The target is dUTP diphosphatase from Priestia megaterium.

Target sequence: MNFTELFTAQKKYEESISYKGEDRFKKKILALLVEVGESANERPSLFKFWSKSHKGSAQKTAEKYAEAYQQPVIPVDEDLFLEELVDIFSFILSQGLEIGIDGKDIAPPIIDQIFDDSVDLYLLFAQRVLNLYTSWKMEKLEKLNANVYSVGTPSTEEAFNQLLGTFFALALVLEYELSDIETAYYKKNAINVKRQDQGY

Starting antibody Fv, numbered sequentially along each chain: VH: QVQLQQSGPGLVKPSGTLSLTCAVSGASDIRYFSWSWVRQSPGRGLEWIGGINGRGTTNYSPSLKSRVTMSVDQPKNQFSLHLTSVTAADTAVYYCARGRDPLNYWGQGTLVTVSS VL: DIQLTQSPSSLSVSVGDRVTITCRASQAIDRLLAWYQQKPGKAPKLLLYAASSLYSGVPSRFSGSGSGTDFTLTISSLQPEDFATYYCQHYYDTTFFGGGTKVEIK

Backbone model:
């Protein structure tokens, strides 16, 4: 996986975003948590023990549309779970840019513990998203007041590396390779850049 | 580790139907991934025939789509290729593969000869 | 359709040589290009994806570059096991393979 190229591509896409508010970081953290939930909704068999349906949210919507308009079900033809993983990955890269990471200085994330349970990894990932916010918030407060410290809080860069490593652990447990994610990222990024060049 | 094992006849008569099956092993749940068929004519390059996801949604090469069908057998963790109205031009080595963009695991290949 | 033109179609080289293979797309395909190695009687093996990303387990002597229309596969110091045919593939809006480049012993 080539992080220098990934951060370069993400930075190019981010240059089109006009929002410059100081609350941008925390809004992206909330968006990232939303995407985590949306990815789980495309794999309901992971956690919905009370449901007999294994259909993801997009497939259920297509079926409701077909019933409501008395039309054939239009099948979903994309790997929608991979699309959700790419959305999560894009927000991770975006948060890396917010804290000044450019890919040349990032250490490879440590995936030194192989978790074998996807629900545990989902929960750990959500915790690591919040840890990134907490570390960033504490470092912001430290710049305003040199006597402010959080005991046991990782640095923002450490929290980011842990978040990224947990994301890859989750992908690997679900049998996605890093090449699957990187390839799908560039495919989606190419579409997004093309739309912006056309004035959308 | 994902492994793909191909099966099916290596000889098909002209105007008949070419039928191949790919069995997936190594803890993959076929429902969550895309699967492809690729062929290679003797002395020629590679040609993507089409792909199918585990839910049965297909995408076929425009040049072949009128003659191609693909299917998934979820309980057996297998997917299949059917190519109808074959001619000598369809003589090739046929591969199944995981993915489409790119193809990271490949079957062993099956030489299919179209001959009377 | 976006065509891929590989060059050269074949080359004759010695162990230790630096090998360069090119792939040209008829339209811009961003970074959506992969490279494969195929030995006789074997299935292709993925070498590189996203133009320059090395697939797991592939030796570091293989590298890729390019974006848009012009792409290059480089083998920095050819080894005996690298004599094979090499294919590029794009996946911009459909899936298409180049015609191949055969790397032979001189």
């Amino acid at each position: 996986m080539n992080f220098t190229e990934l951060f370069t591509a993400q930075k190019k896409y981010e240059e089109s975003i006009s929002y410059k508010g100081e609350d941008r970081f925390k809004k992206k953290i909330l968006a990232l948590l939303v995407e985590v939930g949306e990815s789980a909704n495309e794999r309901p068999s992971l956690f919905k023990f009370w449901s007999k349906s294994h259909k993801g949210s997009a497939q259920k919507t297509a079926e409701k549309y077909a019933e409501a308009y008395q039309q054939p079900v239009i099948p979903v033809d994309e790997d929608l779970f991979l699309e959700e993983l790419v959305d999560i990955f894009s927000f991770i890269l975006s948060q890396g840019l917010e804290i000044g990471i450019d890919g040349k200085d990032i250490a490879p994330p440590i995936i030194d513990q192989i978790f074998d349970d996807s629900v545990d990894l989902y929960l750990l990932f959500a915790q690591r998203v919040l840890n990134l916010y907490t570390s960033w918030k504490m470092e912001k407060l430290e710049k305003l007041n040199a006597n402010v410290y959080s005991v046991g809080t990782p640095s923002t860069e450490e929290a980011f590396n842990q978040l990224l490593g947990t994301f890859f652990a989750l992908a690997l447990v679900l049998e996605y390779e890093l090449s699957d994610i990187e390839t799908a990222y560039y495919k989606k990024n190419a579409i997004n850049v093309k739309r912006q060049d056309q004035g959308y | 580790q994902v492994q793909l094992q191909q099966s099916g006849p290596g000889l098909v008569k002209p105007s008949g139907t070419l039928s191949l099956t790919c069995a997936v092993s190594g803890a993959s749940d076929i429902r969550y991934f895309s699967w492809s068929w690729v062929r290679q004519s003797p002395g020629r390059g590679l040609e993507w025939i089409g792909g199918i996801n585990g839910r049965g949604t297909t995408n076929y090469s425009p040049s072949l789509k009128s003659r191609v069908t693909m299917s998934v057998d979820q309980p057996k963790n297998q997917f299949s290729l059917h190519l109808t109205s074959v001619t000598a031009a369809d003589t090739a080595v046929y591969y199944c593969a995981r993915g489409r963009d790119p193809l990271n695991y490949w079957g062993q290949g099956t030489l299919v000869t179209v001959s009377s | 359709d976006i065509q891929l033109t590989q060059s050269p179609s074949s080359l004759s080289v010695s162990v230790g040589d630096r090998v360069t293979i090119t792939c040209r797309a008829s339209q811009a395909i961003d970074r959506l290009l992969a490279w494969y190695q195929q030995k006789p009687g074997k299935a292709p093996k993925l070498l590189l994806y996203a133009a320059s990303s090395l697939y797991s387990g592939v030796p570091s002597r293989f590298s890729g570059s390019g974006s848009g229309t012009d792409f290059t596969l480089t083998i920095s110091s050819l080894q005996p096991e690298d004599f094979a045919t090499y294919y590029c593939q794009h996946y911009y809006d459909t899936t298409f393979f180049g015609g191949g480049t055969k790397v032979e012993i001189k």

Every structure and outcome here comes from a computer prediction of how the proteins meet, and none is measured.

What happens with A27R in the heavy chain (H:) and Y55L in the light chain (L:)? H:Ala27 only grazes the target's Glu175, while L:Tyr55 hydrogen bonds to target Glu177 and rests against it and Ser179. The design ranks far worse than the start, with no reliable pose. Leucine cannot make tyrosine's hydrogen bond, which may matter, but either mutation could be responsible.

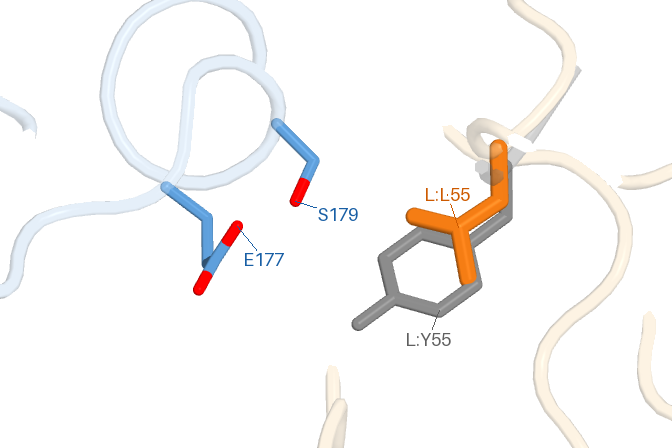
L:Y55L beside target Glu177 and Ser179, with the old side chain in gray, the new one in orange and target residues in blue. Only one of the repeated predictions is pictured each time, with dashes for its possible hydrogen bonds; the discussion ignores those that don't recur across predictions.

How about H:Y32R with L:Y55K? H:Tyr32 lies against target Arg43 and hydrogen bonds to Ser45, with a backbone hydrogen bond to Tyr176, and L:Tyr55 is again the partner of target Glu177. The pair is predicted to be very harmful, leaving the antibody's placement uncertain. Lysine might seem a natural match for glutamate, but added charge apparently cannot replace what these rings provide.

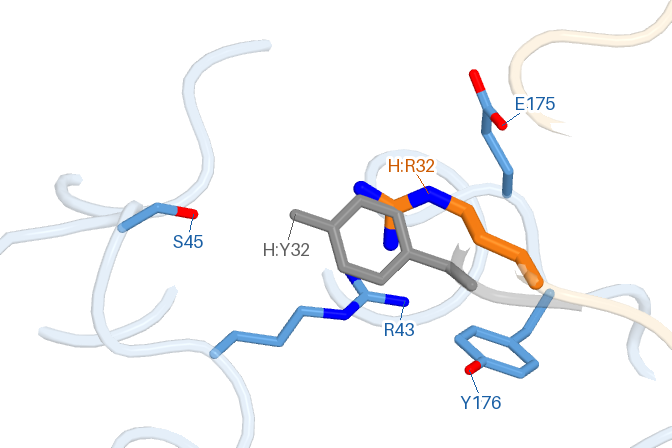
H:Y32R with target Arg43, Ser45, Glu175 and Tyr176.

What do H:F33W and L:S53N do? H:Phe33 sits against target Glu175 and Tyr176, and L:Ser53 hydrogen bonds to target Glu182. This design ranks far worse, and no dependable complex emerges. Both mutations keep the side chain's general character while enlarging it, so one site or both may be short of room.

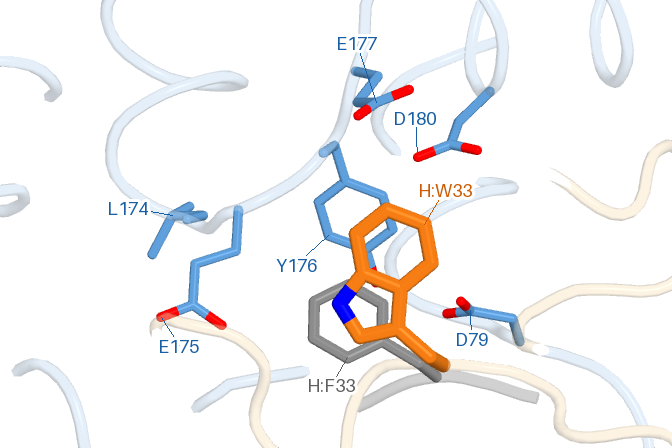
H:F33W laid onto the earlier design's pose, near target Leu174, Glu175 and Tyr176.

What if a leucine and a tyrosine trade places, through L:L32Y and L:Y91L? L:Leu32 contacts Tyr186 and Lys187 on a target helix, and L:Tyr91 meets Thr183 a turn away. The swap is predicted to be very harmful and gives no trustworthy pose. Packing along this helix probably depends on where each shape sits.

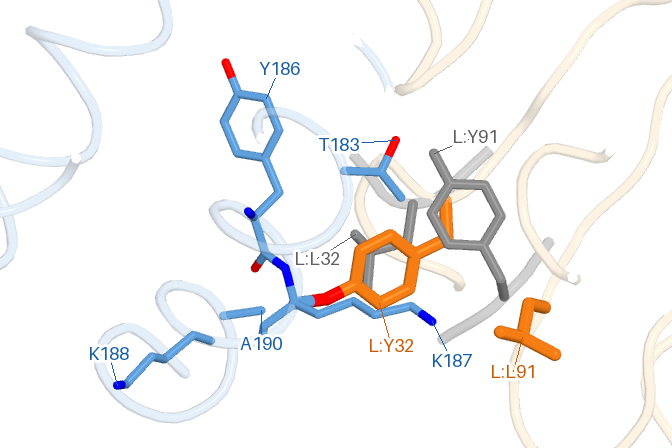
L:L32Y and L:Y91L with target Thr183, Tyr186, Lys187 and Ala190.

How do H:Y105R and L:S52T fare? H:Tyr105, in CDR-H3, touches and hydrogen bonds to target Glu177, while L:Ser52, in CDR-L2, scarcely reaches target Asn2 and Glu5. The result ranks better and becomes the working design. H:Arg105 forms a salt bridge with target Glu177, L:Thr52 packs against and hydrogen bonds to target Glu5, and H:Asn104 gains a hydrogen bond to target Asp180. A positive charge and a well-placed hydroxyl both plausibly suit these acidic residues, though their contributions cannot be separated.

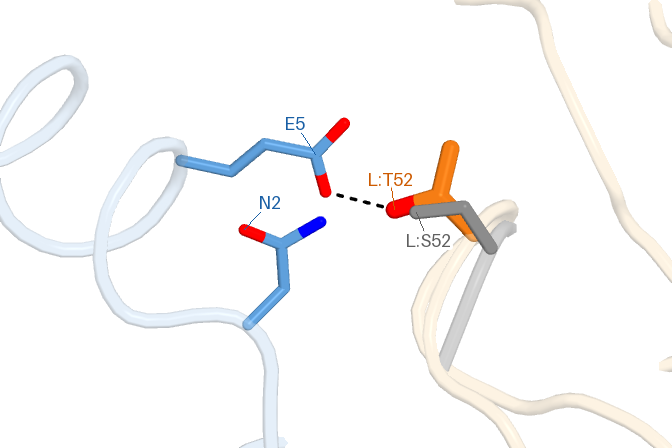
L:S52T beside target Asn2 and Glu5.

What does H:D101H do alone? H:Asp101, in CDR-H3, makes a salt bridge with target Lys187. The mutation is predicted to be harmless, but it brings no gain and is not kept. Histidine only brushes target Thr183, while H:Asn53 picks up a hydrogen bond to the backbone of target Asp77. The salt bridge may be dispensable, or the new bond may offset its loss.

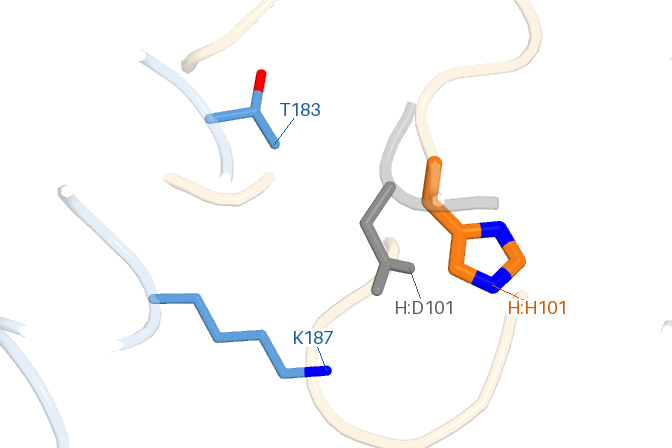
H:D101H with target Thr183 and Lys187.

And H:R55H together with L:Y91F? In the working design, H:Arg55 of CDR-H2 skims target Glu42, Val76 and Glu78, and L:Tyr91 leans on target Thr183. The pair is predicted to be helpful, and both mutations are carried forward. H:His55 just reaches target Val76, and L:Phe91 keeps the contact with target Thr183, suggesting that the ring suffices without its hydroxyl. The contacts do not explain the gain itself.

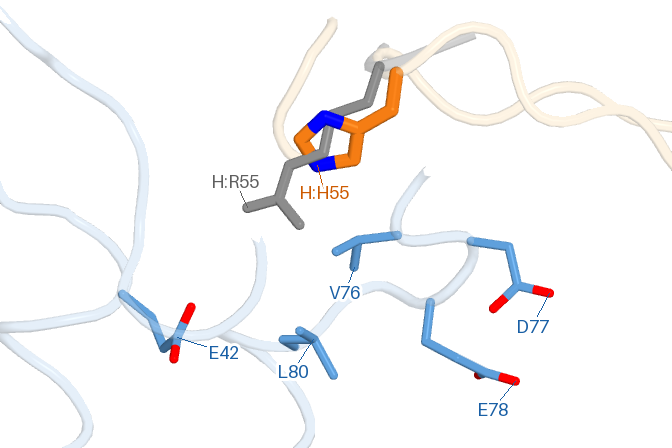
H:R55H near target Glu42, Val76 and Glu78.

What comes of H:N104W and L:Y49E? H:Asn104 hydrogen bonds to target Glu177, Ser179 and Asp180. The framework residue L:Tyr49 covers target Ser179 and Glu182, hydrogen bonding to Glu182 and the backbone of Met1. The design ranks far below the working design and has no settled pose. Tryptophan probably disrupts the asparagine's polar network, and glutamate may be repelled by target Glu182.

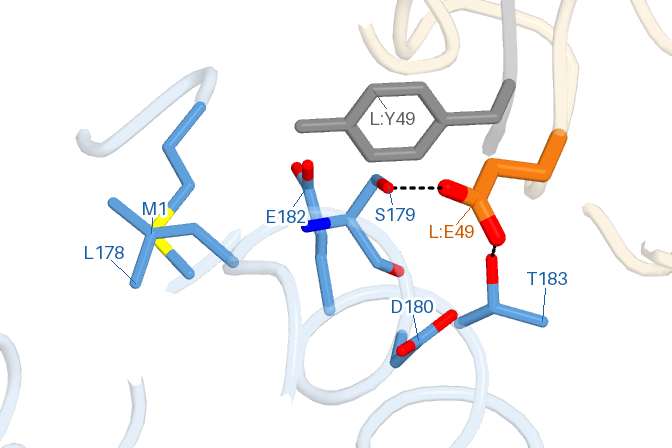
L:Y49E with target Met1, Ser179 and Glu182.

Where do H:A27P and L:L32H lead? H:Ala27 has only glancing contact with target Glu175, whereas L:Leu32 nestles against target Tyr186 and Lys187. Together they are predicted to be very harmful, with no clear placement of the antibody. Proline could bend CDR-H1, or the more polar histidine could fit poorly against the helix.

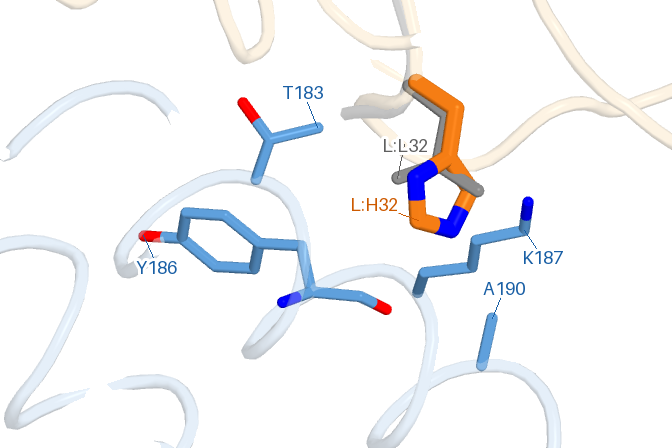
L:L32H overlaid on the earlier design's pose, with target Thr183, Tyr186, Lys187 and Ala190.

What about L:Y49R and L:F91N? L:Tyr49 contacts target Met1, Ser179 and Glu182, and L:Phe91 rests on target Thr183. The ranking is far worse, and the pose is too uncertain to read. Arginine could in principle pair with target Glu182, but giving up both rings along this helix probably costs more.

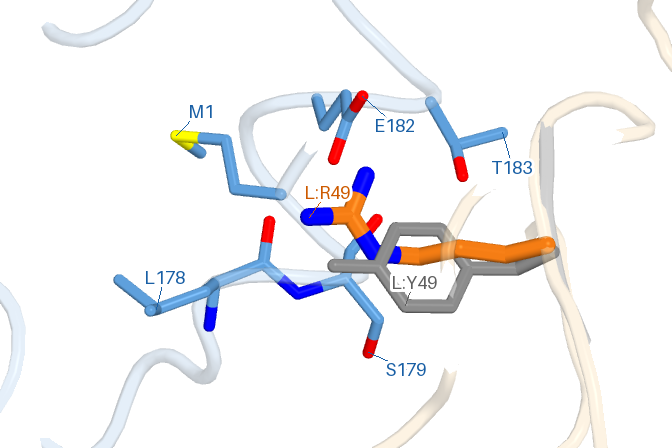
L:Y49R placed on the earlier design's pose, near target Met1, Ser179 and Glu182.

What is the effect of H:P102A? H:Pro102, in CDR-H3, presses against target Thr183. This one ranks better and joins the working design. Alanine hardly touches that threonine, so the contacts do not account for the improvement. Removing proline's backbone constraint may let the loop settle more comfortably.

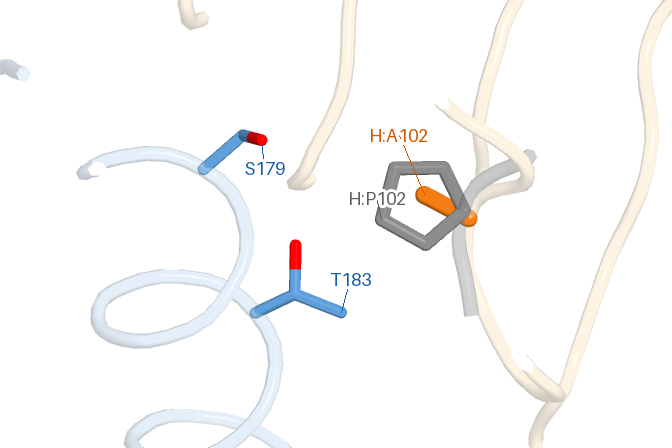
H:P102A beside target Ser179 and Thr183.

How does CDR-L1 take L:D30Y and L:R31Y? L:Asp30 touches target Ala190, while L:Arg31 lies along target Glu5 and Tyr186 and forms a salt bridge with Glu5. The mutations are predicted to be very harmful, and no reliable complex results. Lost charge pairing and added bulk are both possible causes.

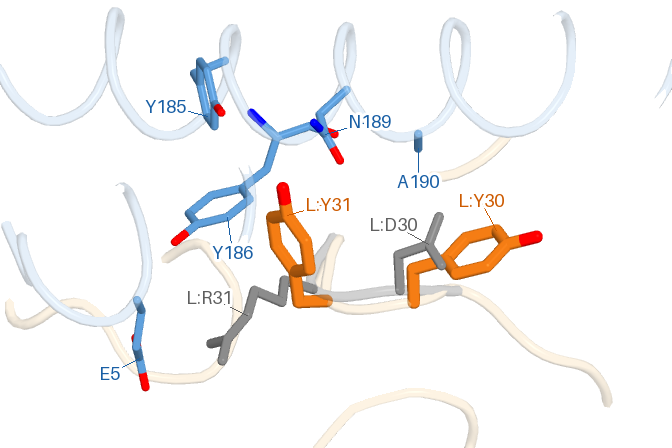
L:D30Y and L:R31Y laid onto the earlier design's pose, with target Glu5, Tyr186 and Ala190.

And L:R31Y by itself? This leaves L:Asp30 in place and replaces only the arginine that meets target Glu5 and Tyr186. It also ranks far worse, again without a dependable pose. This mutation is therefore enough to do the damage, probably because tyrosine cannot supply the salt bridge. The effect of L:D30Y alone remains unknown.

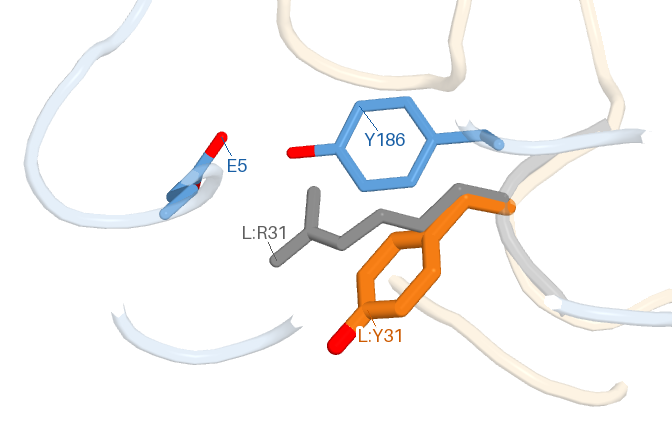
L:R31Y overlaid on the earlier design's pose, beside target Glu5 and Tyr186.

What does H:T57Q change? H:Thr57, in CDR-H2, hydrogen bonds to the backbone of target Val76 and touches Asp77. The design ranks about the same, so threonine stays. Glutamine loses that bond but spreads over target Pro75, Val76 and Asp77. Hydrogen bonds also appear from H:Tyr32 to target Ser45 and from L:Tyr49 to the backbone of target Met1, so gains and losses may cancel.

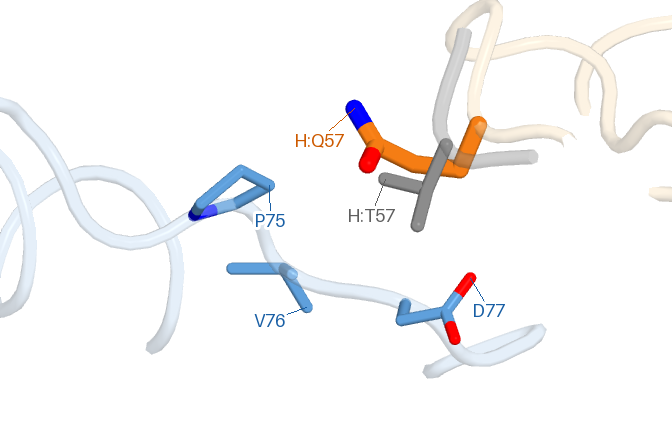
H:T57Q with target Pro75, Val76 and Asp77.

How does H:F33K compare? H:Phe33, in CDR-H1, lays its ring against target Glu175 and Tyr176. The change is predicted to be harmless, though no better, and is left behind. Lysine preserves that packing and hydrogen bonds to the backbone of target Leu174, but it also approaches the target's positive Arg43. Its long carbon chain seems to stand in for the ring, with repulsion perhaps offsetting the new bond.

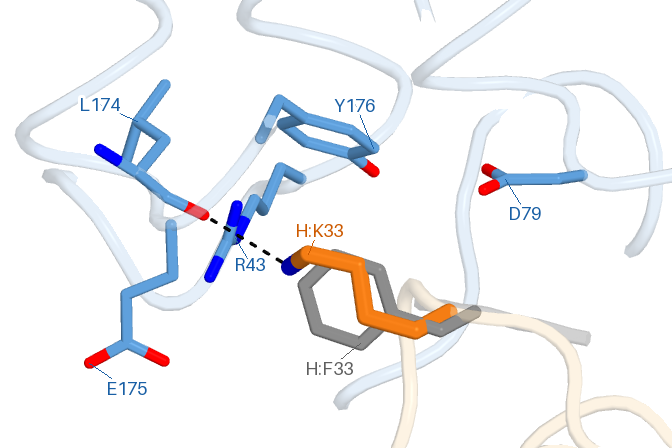
H:F33K among target Arg43, Leu174, Glu175 and Tyr176.

What happens next door with H:Y32T? H:Tyr32 rests on target Arg43 and shares a backbone hydrogen bond with Tyr176. The design ranks worse, and tyrosine is retained. Threonine packs against target Tyr176 instead, while H:Arg98 loses its hydrogen bond to the backbone of target Glu175 and H:Asn104 loses its bond to target Ser179. The larger residue may help hold CDR-H3 in position on the target.

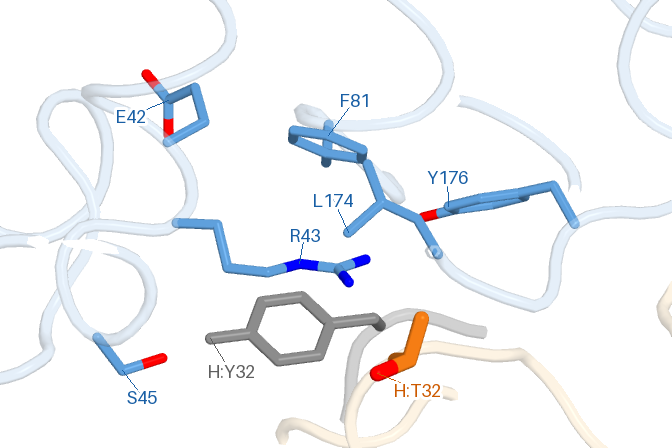
H:Y32T with target Arg43, Ser45 and Tyr176.

The best design overall carries H:R55H, H:P102A, H:Y105R, L:S52T and L:Y91F. It ranks far better than the start, and its interface is predicted with confidence.

Final sequence: VH: QVQLQQSGPGLVKPSGTLSLTCAVSGASDIRYFSWSWVRQSPGRGLEWIGGINGHGTTNYSPSLKSRVTMSVDQPKNQFSLHLTSVTAADTAVYYCARGRDALNRWGQGTLVTVSS VL: DIQLTQSPSSLSVSVGDRVTITCRASQAIDRLLAWYQQKPGKAPKLLLYAATSLYSGVPSRFSGSGSGTDFTLTISSLQPEDFATYYCQHFYDTTFFGGGTKVEIK

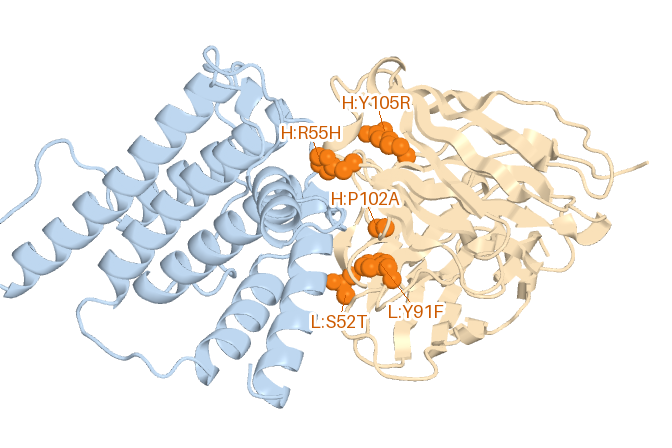
The whole final complex, with the target in pale blue, the antibody in pale orange and side chains that differ from the start as orange spheres.

For this target, the predictions favor positive charges and hydrogen bond donors facing its acidic residues. H:Arg105 pairs with target Glu177, H:Arg98 with Asp180 and L:Arg31 with Glu5, the last having the clearest support from a single mutation. Around them, H:Asn104 bonds to target Glu177, Ser179 and Asp180, while the small hydroxyl side chains of L:Thr52 and L:Ser53 reach target Glu5 and Glu182.

They also favor keeping the packing shapes: H:Tyr32 against target Arg43, L:Tyr55 and L:Tyr49 around target Ser179, L:Phe91 on target Thr183, and L:Leu32 against target Tyr186 and Lys187. The evidence for these light chain positions comes only from paired mutations. Alanine is preferred to proline at H:102, and there is some latitude at H:33, H:57 and H:101, which accept lysine, glutamine and histidine respectively.

The predictions argue against trading L:Arg31 for tyrosine or shrinking H:Tyr32 to threonine. More tentatively, they discourage adding bulk to the compact polar residues H:Asn104 and L:Ser53, or giving up the light chain's contacting rings, even for a charge that looks complementary.